Biochemist: The target is a tRNA(Ile)-lysidine/2-thiocytidine synthase N-terminal domain-containing protein from Phytoplasma: MFLLSLAMSLKKEYKYILSISGGVDSMTLLDYLYSRKFQIIVVHFNHLKRESSYQDKVLVNEYCQSRKIPFYYFELNLENKNFQNQASLSRKLYLQKIAVQYKTRYIMTAHHLNEGAKEA

The starting binder is an antibody Fv: VH: QVQLQESGPGLVKPSQTLSLTCSFSGFSLSSSRAVVGWIRQPSGKGLEWLAHIYSFNFAYYNPSLKSRLTISKDTSKNQVSLKITSVTAADTAVYFCARIRYRSYSMPSWGQGTLVTVSS VL: DIQMTQSTSSLSASVGDRVTITCRASQSVDKELNWYQQKPGKAVKLLIYWASNLQSGVPSRFSGSGSGTDYTLTISSLQQEDFATYFCQQTYKIPFTFGQGTKLEIK

Predicted starting complex, target first:
């Protein structure tokens, strides 16, 4: 339901930057928009957390390469960021750089009923 | 209670295509977390992971066999299929399907296996 | 590919024994390691996932430990039904690979 409502508000002529974590909801969003033939650029941030971080990159990368979707990967070193709030700022700056490159301002992330659970 | 059952041809001639079907119950591929895969075991040998498929439209294949493998799903029938082209005697094995957890990629539920013999 | 080595192919033990089965990876798998039990004529059974997490319904005499390249499965007090073949599996990188197995036999 949410994905169908989202797709009805999007336009095929626009390019959309998707922040994709490799989790189930983010991959579902990615696949839904791709199969609906929207123009997509994928960005994956690795926060260098525990196990799975490598597998998340591999999954998102292989999905994108097999479909010729532009893919960008950034590592965020939380220990060297000024504070955890600065990780959010760093992601925003990387996304803005990609947005300039592709001449778009449309940036999306996967959405849950509990938006507060999605954070960096 | 999750149950999986393999069905296959029993005997296949060299150069033909081997087709296998996994029928399962107790879970659905419409669940975004569902993953189903195929593993084989040649007589007296170890286990070999072949492929798995997600609820979203993506699959992984063992690189050593990728050119010969096709995994597909029929969500409405709770079935996953595997095809192996151009079979040889080296493809003689017991073939298992299994439910695979998203994230850990552990396999908590396996079918009993079906023997496929490649022989003239 | 990550090679998984179980250095012991066969192990003899008696009911009540403490048994340890080892598994070594050719590179670190960051605890992305599972253990399975296989008996003839029965479905393969998951015992341990993520190196040390006990699968639901598996008796508490089974435990797993390890990190990096070296992992162990321990059965604290062997029971008659535990005689089987045990496999480790890494899920850190595709292709997911299994050890060759360790057969646990009655002494």
């Amino acid at each position: 339901m949410f994905l169908l409502s989202l797709a009805m508000s999007l336009k095929k002529e626009y390019k959309y930057i998707l922040s994709i974590s490799g989790g189930v909801d983010s991959m579902t969003l990615l696949d839904y928009l791709y199969s609906r033939k929207f123009q997509i650029i994928v960005v994956h941030f690795n926060h260098l957390k525990r196990e799975s971080s490598y597998q998340d990159k591999v999954l998102v990368n292989e999905y994108c390469q097999s479909r010729k979707i532009p893919f960008y990967y950034f590592e965020l070193n939380l220990e060297n960021k000024n504070f955890q709030n600065q990780a959010s700022l760093s992601r925003k700056l990387y996304l803005q750089k990609i947005a300039v490159q592709y001449k778009t301002r449309y940036i999306m992330t996967a959405h849950h009923l509990n938006e507060g659970a999605k954070e960096a | 209670q999750v149950q999986l059952q393999e069905s296959g041809p029993g005997l296949v001639k060299p150069s033909q295509t081997l087709s296998l079907t996994c029928s399962f119950s107790g879970f659905s591929l419409s669940s975004s977390r569902a993953v189903v895969g195929w593993i084989r075991q040649p007589s007296g040998k170890g286990l070999e992971w072949l492929a798995h498929i997600y609820s979203f439209n993506f699959a992984y294949y063992n690189p050593s066999l990728k050119s010969r493998l096709t995994i597909s799903k029929d969500t409405s029938k709770n079935q996953v299929s595997l095809k192996i082209t151009s079979v040889t005697a080296a493809d003689t094995a017991v073939y298992f399907c299994a439910r695979i957890r998203y994230r850990s990629y552990s396999m908590p539920s396996w079918g009993q296996g079906t023997l496929v013999t490649v022989s003239s | 590919d990550i090679q998984m080595t179980q250095s012991t192919s066969s192990l003899s033990a008696s009911v009540g024994d403490r048994v340890t089965i080892t598994c070594r990876a050719s590179q670190s798998v960051d605890k992305e390691l599972n253990w399975y039990q296989q008996k003839p004529g029965k479905a393969v059974k998951l015992l341990i996932y993520w190196a040390s997490n006990l699968q639901s319904g598996v008796p508490s005499r089974f435990s797993g430990s390890g990190s990096g390249t070296d992992y162990t499965l321990t059965i604290s007090s062997l029971q008659q039904e535990d005689f089987a073949t045990y496999f480790c599996q890494q899920t850190y990188k595709i292709p997911f690979t299994f050890g060759q197995g360790t057969k646990l036999e009655i002494k």

How does it sit?

Structural biologist: Every structure and outcome here is a computed prediction, with no binding measurements behind it. HC and LC mark the binder's heavy and light chains, each numbered sequentially.

In CDR-H2, HC Y54, F56, F58 and Y60 gather around target L59 on a helical surface, while HC N57 hydrogen-bonds to target D31 and R67. HC R33 and Y102 meet target V24. LC Y92 and K93 lie against target Y54, and LC E32 hydrogen-bonds to the backbone of target S52.

Biochemist: What do HC Y102W and Y105L do in CDR-H3?

Structural biologist: They are predicted to weaken binding. HC Y102 hydrogen-bonds to the backbone of target G22 and rests on target G23 and V24, while HC Y105 contacts target Q55. The variant cannot be placed reliably, so its contacts are unknown. Tryptophan may be too bulky for that glycine loop.

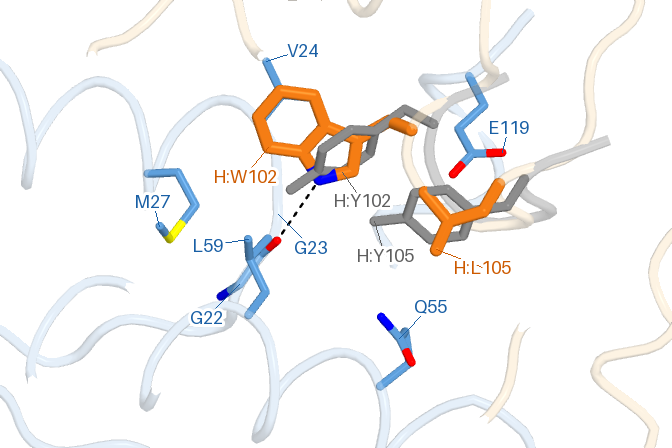
HC Y102W and Y105L near target G22, V24 and Q55, with old side chains gray, new ones orange and target residues blue. Dashes in these pictures mark polar contacts in a single prediction; the text counts only contacts that most of the models share.

Biochemist: How about HC F58Y with LC T91I?

Structural biologist: That pair is predicted to be very damaging. HC F58 nestles against target L59, E62 and Y63, whereas LC T91 only grazes target Q55. No dependable pose emerges. Burying an added hydroxyl could be costly, but either change may be responsible.

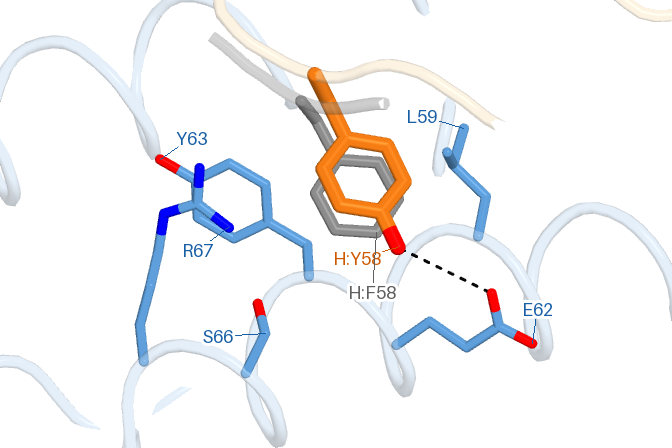
HC F58Y beside target L59, E62 and Y63.

Biochemist: And HC F56M, F58M and Y105H?

Structural biologist: This variant underperforms badly in silico. HC F56 covers target M27, D31 and L59, next to the HC F58 patch, and HC Y105 meets target Q55. The new arrangement is uncertain, though flexible methionines plausibly cover these helices less well than flat rings.

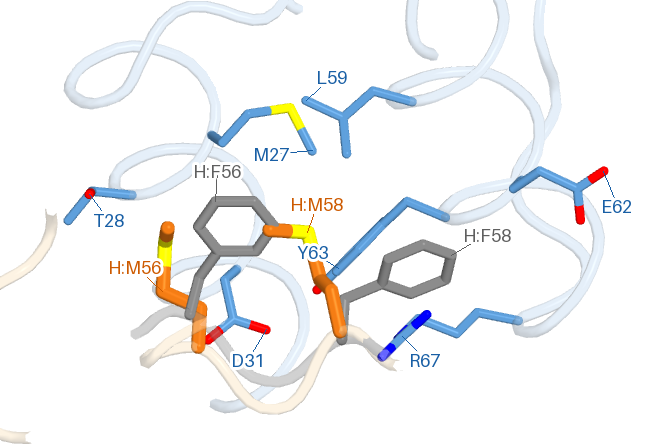
HC F56M and F58M with target M27, D31, L59 and Y63.

Biochemist: What about HC R33I, F56V and F58Y?

Structural biologist: Binding is predicted to weaken sharply. These changes alter the CDR-H1 contact with target V24 and both phenylalanines around target L59. Valine may be too short to span the HC F56 patch, but there is no trustworthy pose to check.

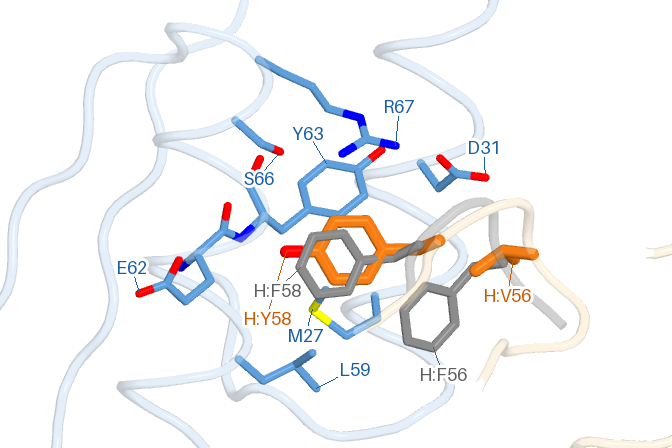
HC F56V and F58Y, laid onto the earlier design's pose, near target M27, L59 and Y63.

Biochemist: Suppose the changes are HC F58K, HC Y105N and LC E32Q?

Structural biologist: Together they are predicted to be harmful. The original residues meet target L59, E62, Y63, Q55 and S52, and where their replacements sit is unresolved. Lysine could in principle pair with target E62, but probably replaces the ring's packing poorly.

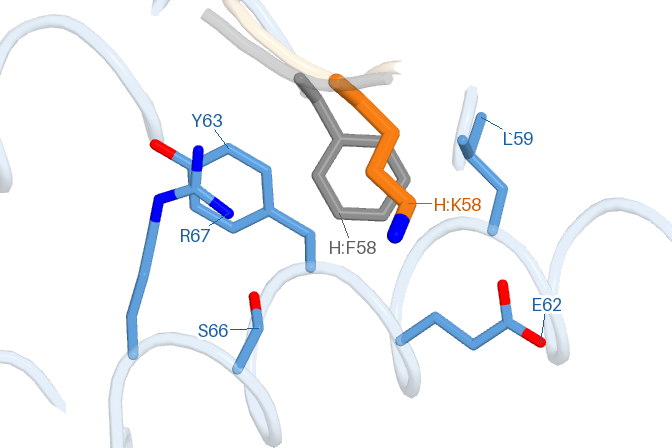
HC F58K near target L59, E62 and Y63.

Biochemist: How do HC S31D, HC Y60H and LC D30S fare?

Structural biologist: They outperform the starting design in silico, and this variant becomes the incumbent. HC Y60 lies against target L59 and E62 and hydrogen-bonds to the backbone of target V58 and L59. Histidine keeps the target L59 contact and hydrogen-bonds to target E62 instead, which may suit that acidic side chain.

HC position 31 has no stable partner before or after, and LC S30 loses a faint contact with target E51. Removing an acid near that glutamate might also help, so credit cannot be assigned.

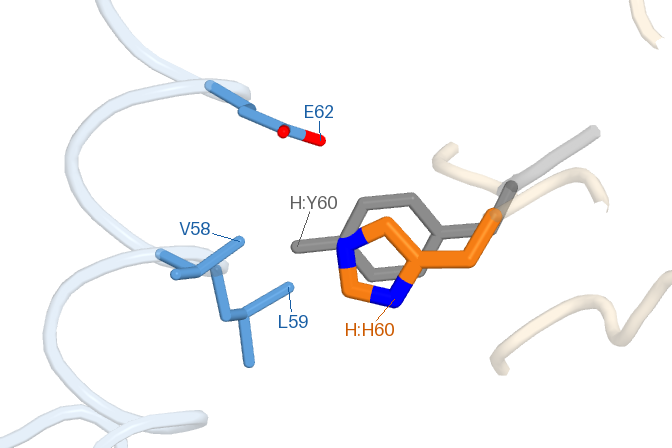
HC Y60H with target V58, L59 and E62.

Biochemist: On that background, what do HC S32L, HC Y54R and LC F96Y do?

Structural biologist: They are predicted to be highly damaging. HC S32 skims target V24 and T28, HC Y54 leans on target L59, and LC F96 brushes target Q55. The variant has no reliable placement. A charged arginine beside hydrophobic leucine is one possible cause.

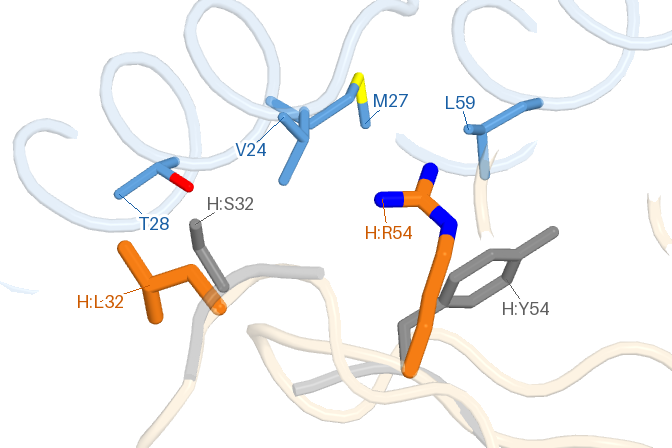
HC Y54R and S32L, laid onto the earlier design's pose, near target V24, T28 and L59.

Biochemist: And HC S32M and F56L with LC K31A?

Structural biologist: A large loss of binding is predicted. HC S32 makes only glancing contacts and LC K31 has no steady partner, so suspicion falls on removing the ring from target M27, D31 and L59. The new pose is too uncertain to confirm that.

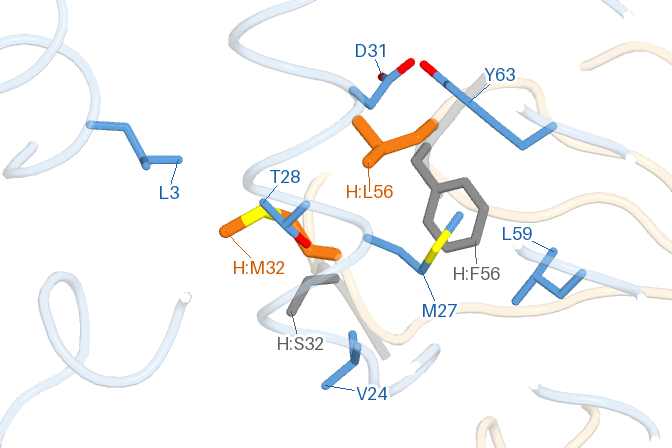
HC F56L and S32M, laid onto the earlier design's pose, near target M27, T28, D31 and L59.

Biochemist: What happens with HC R33K, HC Y102I and LC Y92I?

Structural biologist: They greatly underperform the incumbent in silico. Both original HC residues touch target V24, and the backbone of LC Y92 hydrogen-bonds to target Q55. The new contacts cannot be read with confidence, but isoleucine has no polar side-chain group to offer target G22, which may contribute.

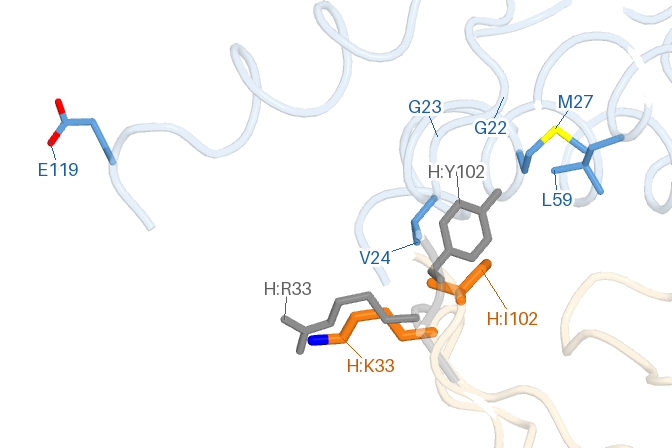
HC Y102I and R33K near target G22, G23 and V24.

Biochemist: What about HC F58L, HC Y102K and LC T91R?

Structural biologist: The combination is predicted to weaken binding. HC K102 keeps the hydrogen bond to target G22, contacts target V24 and L59, and adds a salt bridge to target D56. However, HC L58 retains only target E62 and Y63, and HC H60 also leaves target L59. LC R91 finds no steady partner.

Backbone hydrogen bonds from HC N57 to target D31 and LC Y92 to target Q55 disappear, while new contacts form with target T28, R67 and Q55. The gains apparently fail to offset the losses.

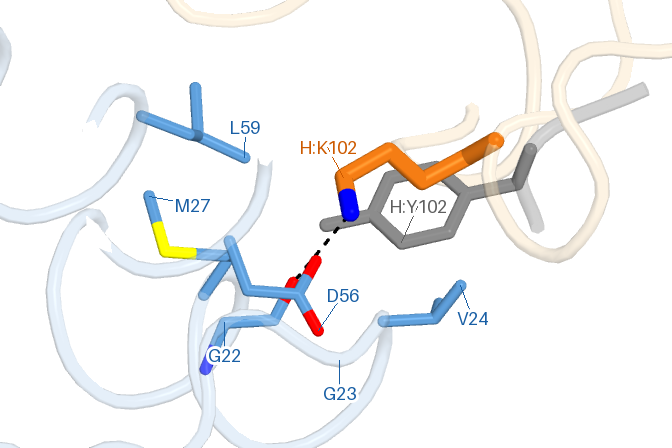
HC Y102K with target G22, V24, D56 and L59.

Biochemist: And HC F56L with Y105A?

Structural biologist: This pair is predicted to be very harmful, and no convincing pose results. HC Y105 has no stable target contact in the incumbent, which again suggests that leucine cannot replace the ring over target M27, D31 and L59. Alanine could still affect the shape of CDR-H3.

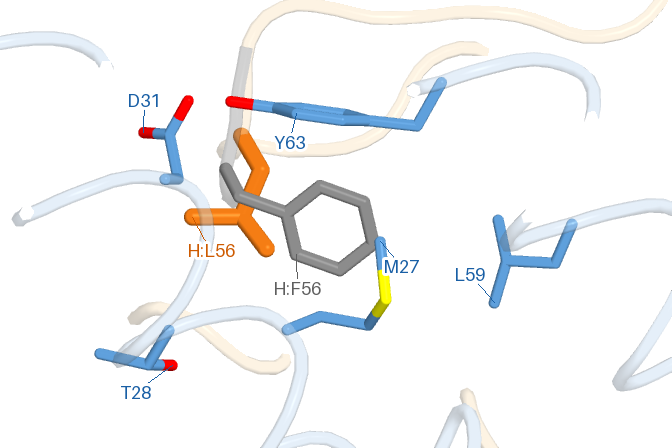
HC F56L beside target M27, D31 and L59.

Biochemist: What do HC H60R and R103K do?

Structural biologist: They are predicted to strengthen binding, and both carry forward into a new incumbent. HC R60 gives up packing against target L59, but forms a salt bridge with target E62 and a hydrogen bond to target Q55. A long, positive side chain seems well suited to linking these polar residues, two helical turns apart.

HC K103 trades faint contacts with target G23 and D56 for one with target S52, and LC Y92 gains packing against target Y54. Arginine is the likelier contributor, though it is not isolated.

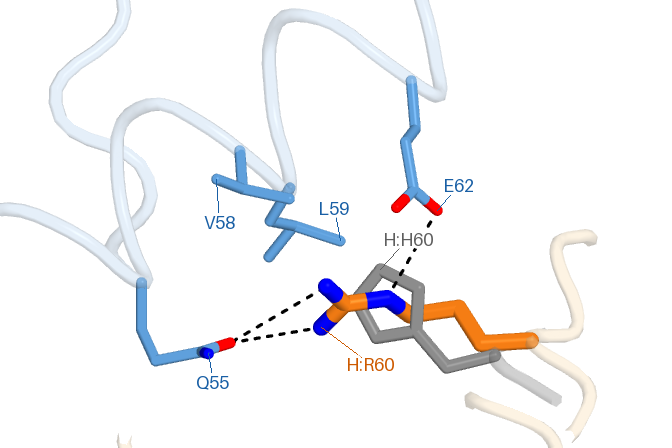
HC H60R with target Q55, L59 and E62.

Biochemist: How do LC S30Y and E32D fare in CDR-L1?

Structural biologist: They are predicted to be tolerated, with essentially no difference, so the incumbent stays. Tyrosine turns a slight touch on target E51 into packing, while the shorter aspartate loosens the contact with target S52. The effects may cancel, or both may be minor.

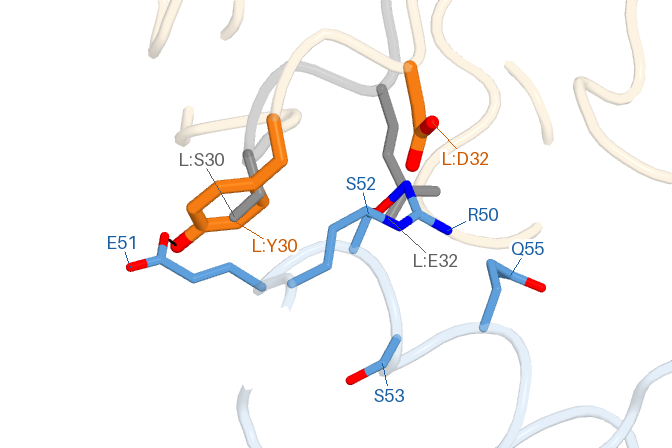
LC S30Y and E32D near target E51 and S52.

Biochemist: And HC S32F with LC E32Q?

Structural biologist: These are predicted to be harmless but bring no advantage, and are not kept. HC F32 settles against target T28, which serine only skims. LC Q32 exchanges packing on target S52 for a hydrogen bond to the backbone of target E51. LC W50 picks up target S52, while HC N57 loses its backbone bond to target D31, apparently an even trade.

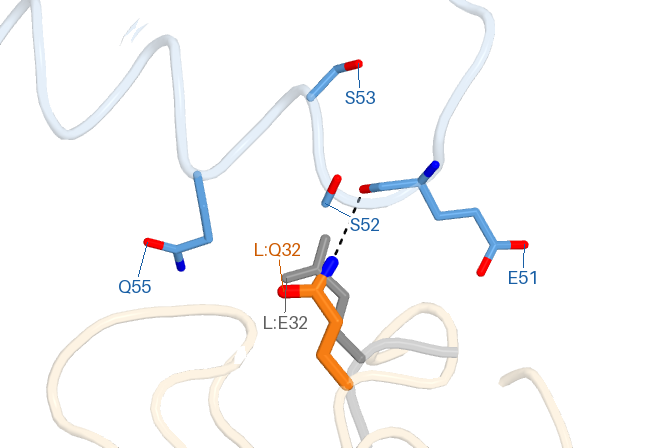
LC E32Q beside target E51 and S52.

Biochemist: What about HC N57G, LC S30G and LC E32Y?

Structural biologist: This variant underperforms the incumbent in silico. LC Y32 hydrogen-bonds to the backbone of target E51 and contacts target S52 and Q55, and HC K103 gains a salt bridge to target D56. Yet neither glycine holds a steady contact, so the backbone bonds from HC N57 to target D31 and R67 vanish. Glycine may leave that turn too flexible.

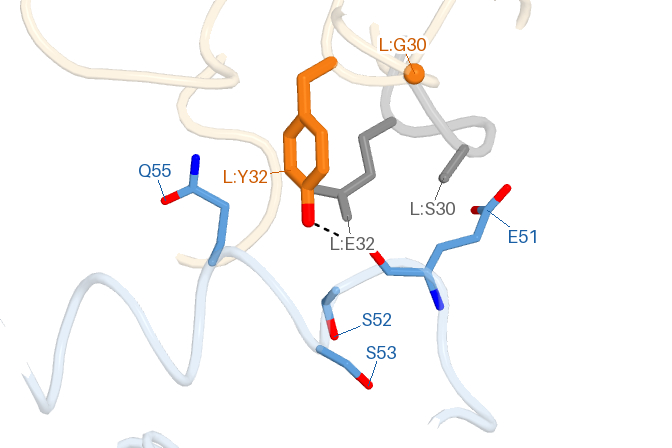
LC E32Y and S30G near target E51, S52 and Q55.

Biochemist: Which design comes out best overall?

Structural biologist: The one carrying HC S31D, Y60R and R103K with LC D30S: VH: QVQLQESGPGLVKPSQTLSLTCSFSGFSLSDSRAVVGWIRQPSGKGLEWLAHIYSFNFARYNPSLKSRLTISKDTSKNQVSLKITSVTAADTAVYFCARIRYKSYSMPSWGQGTLVTVSS VL: DIQMTQSTSSLSASVGDRVTITCRASQSVSKELNWYQQKPGKAVKLLIYWASNLQSGVPSRFSGSGSGTDYTLTISSLQQEDFATYFCQQTYKIPFTFGQGTKLEIK

It far outperforms the start in silico, although its predicted interface is only moderately confident.

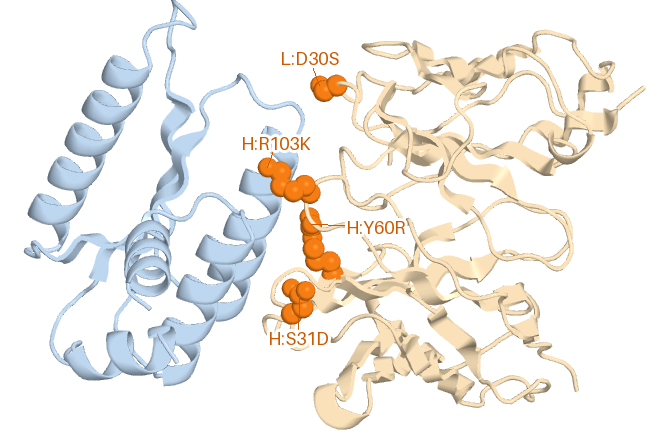
The whole final complex, with the target pale blue, the binder pale orange and side chains that differ from the start as orange spheres.

Biochemist: What does this target want from a binder?

Structural biologist: The predictions favor aromatic rings at HC Y54, F56 and F58 around target L59, with HC N57 presenting its backbone to target D31 and R67. At HC position 60, they favor a hydrogen-bond donor for target E62, preferably arginine. HC Y102 and R33 cover the region around target V24, while LC Y92, K93 and F96 meet target Y54 and Q55. CDR-L1, facing target E51 and S52, appears more permissive.

The predictions argue against replacing HC F56, F58 or Y102, even with other aromatics where those appear, and against glycine at HC position 57. Every variant combines changes, so these preferences remain inferences. Extra salt bridges do not appear to make up for loosening the CDR-H2 hold on the helices.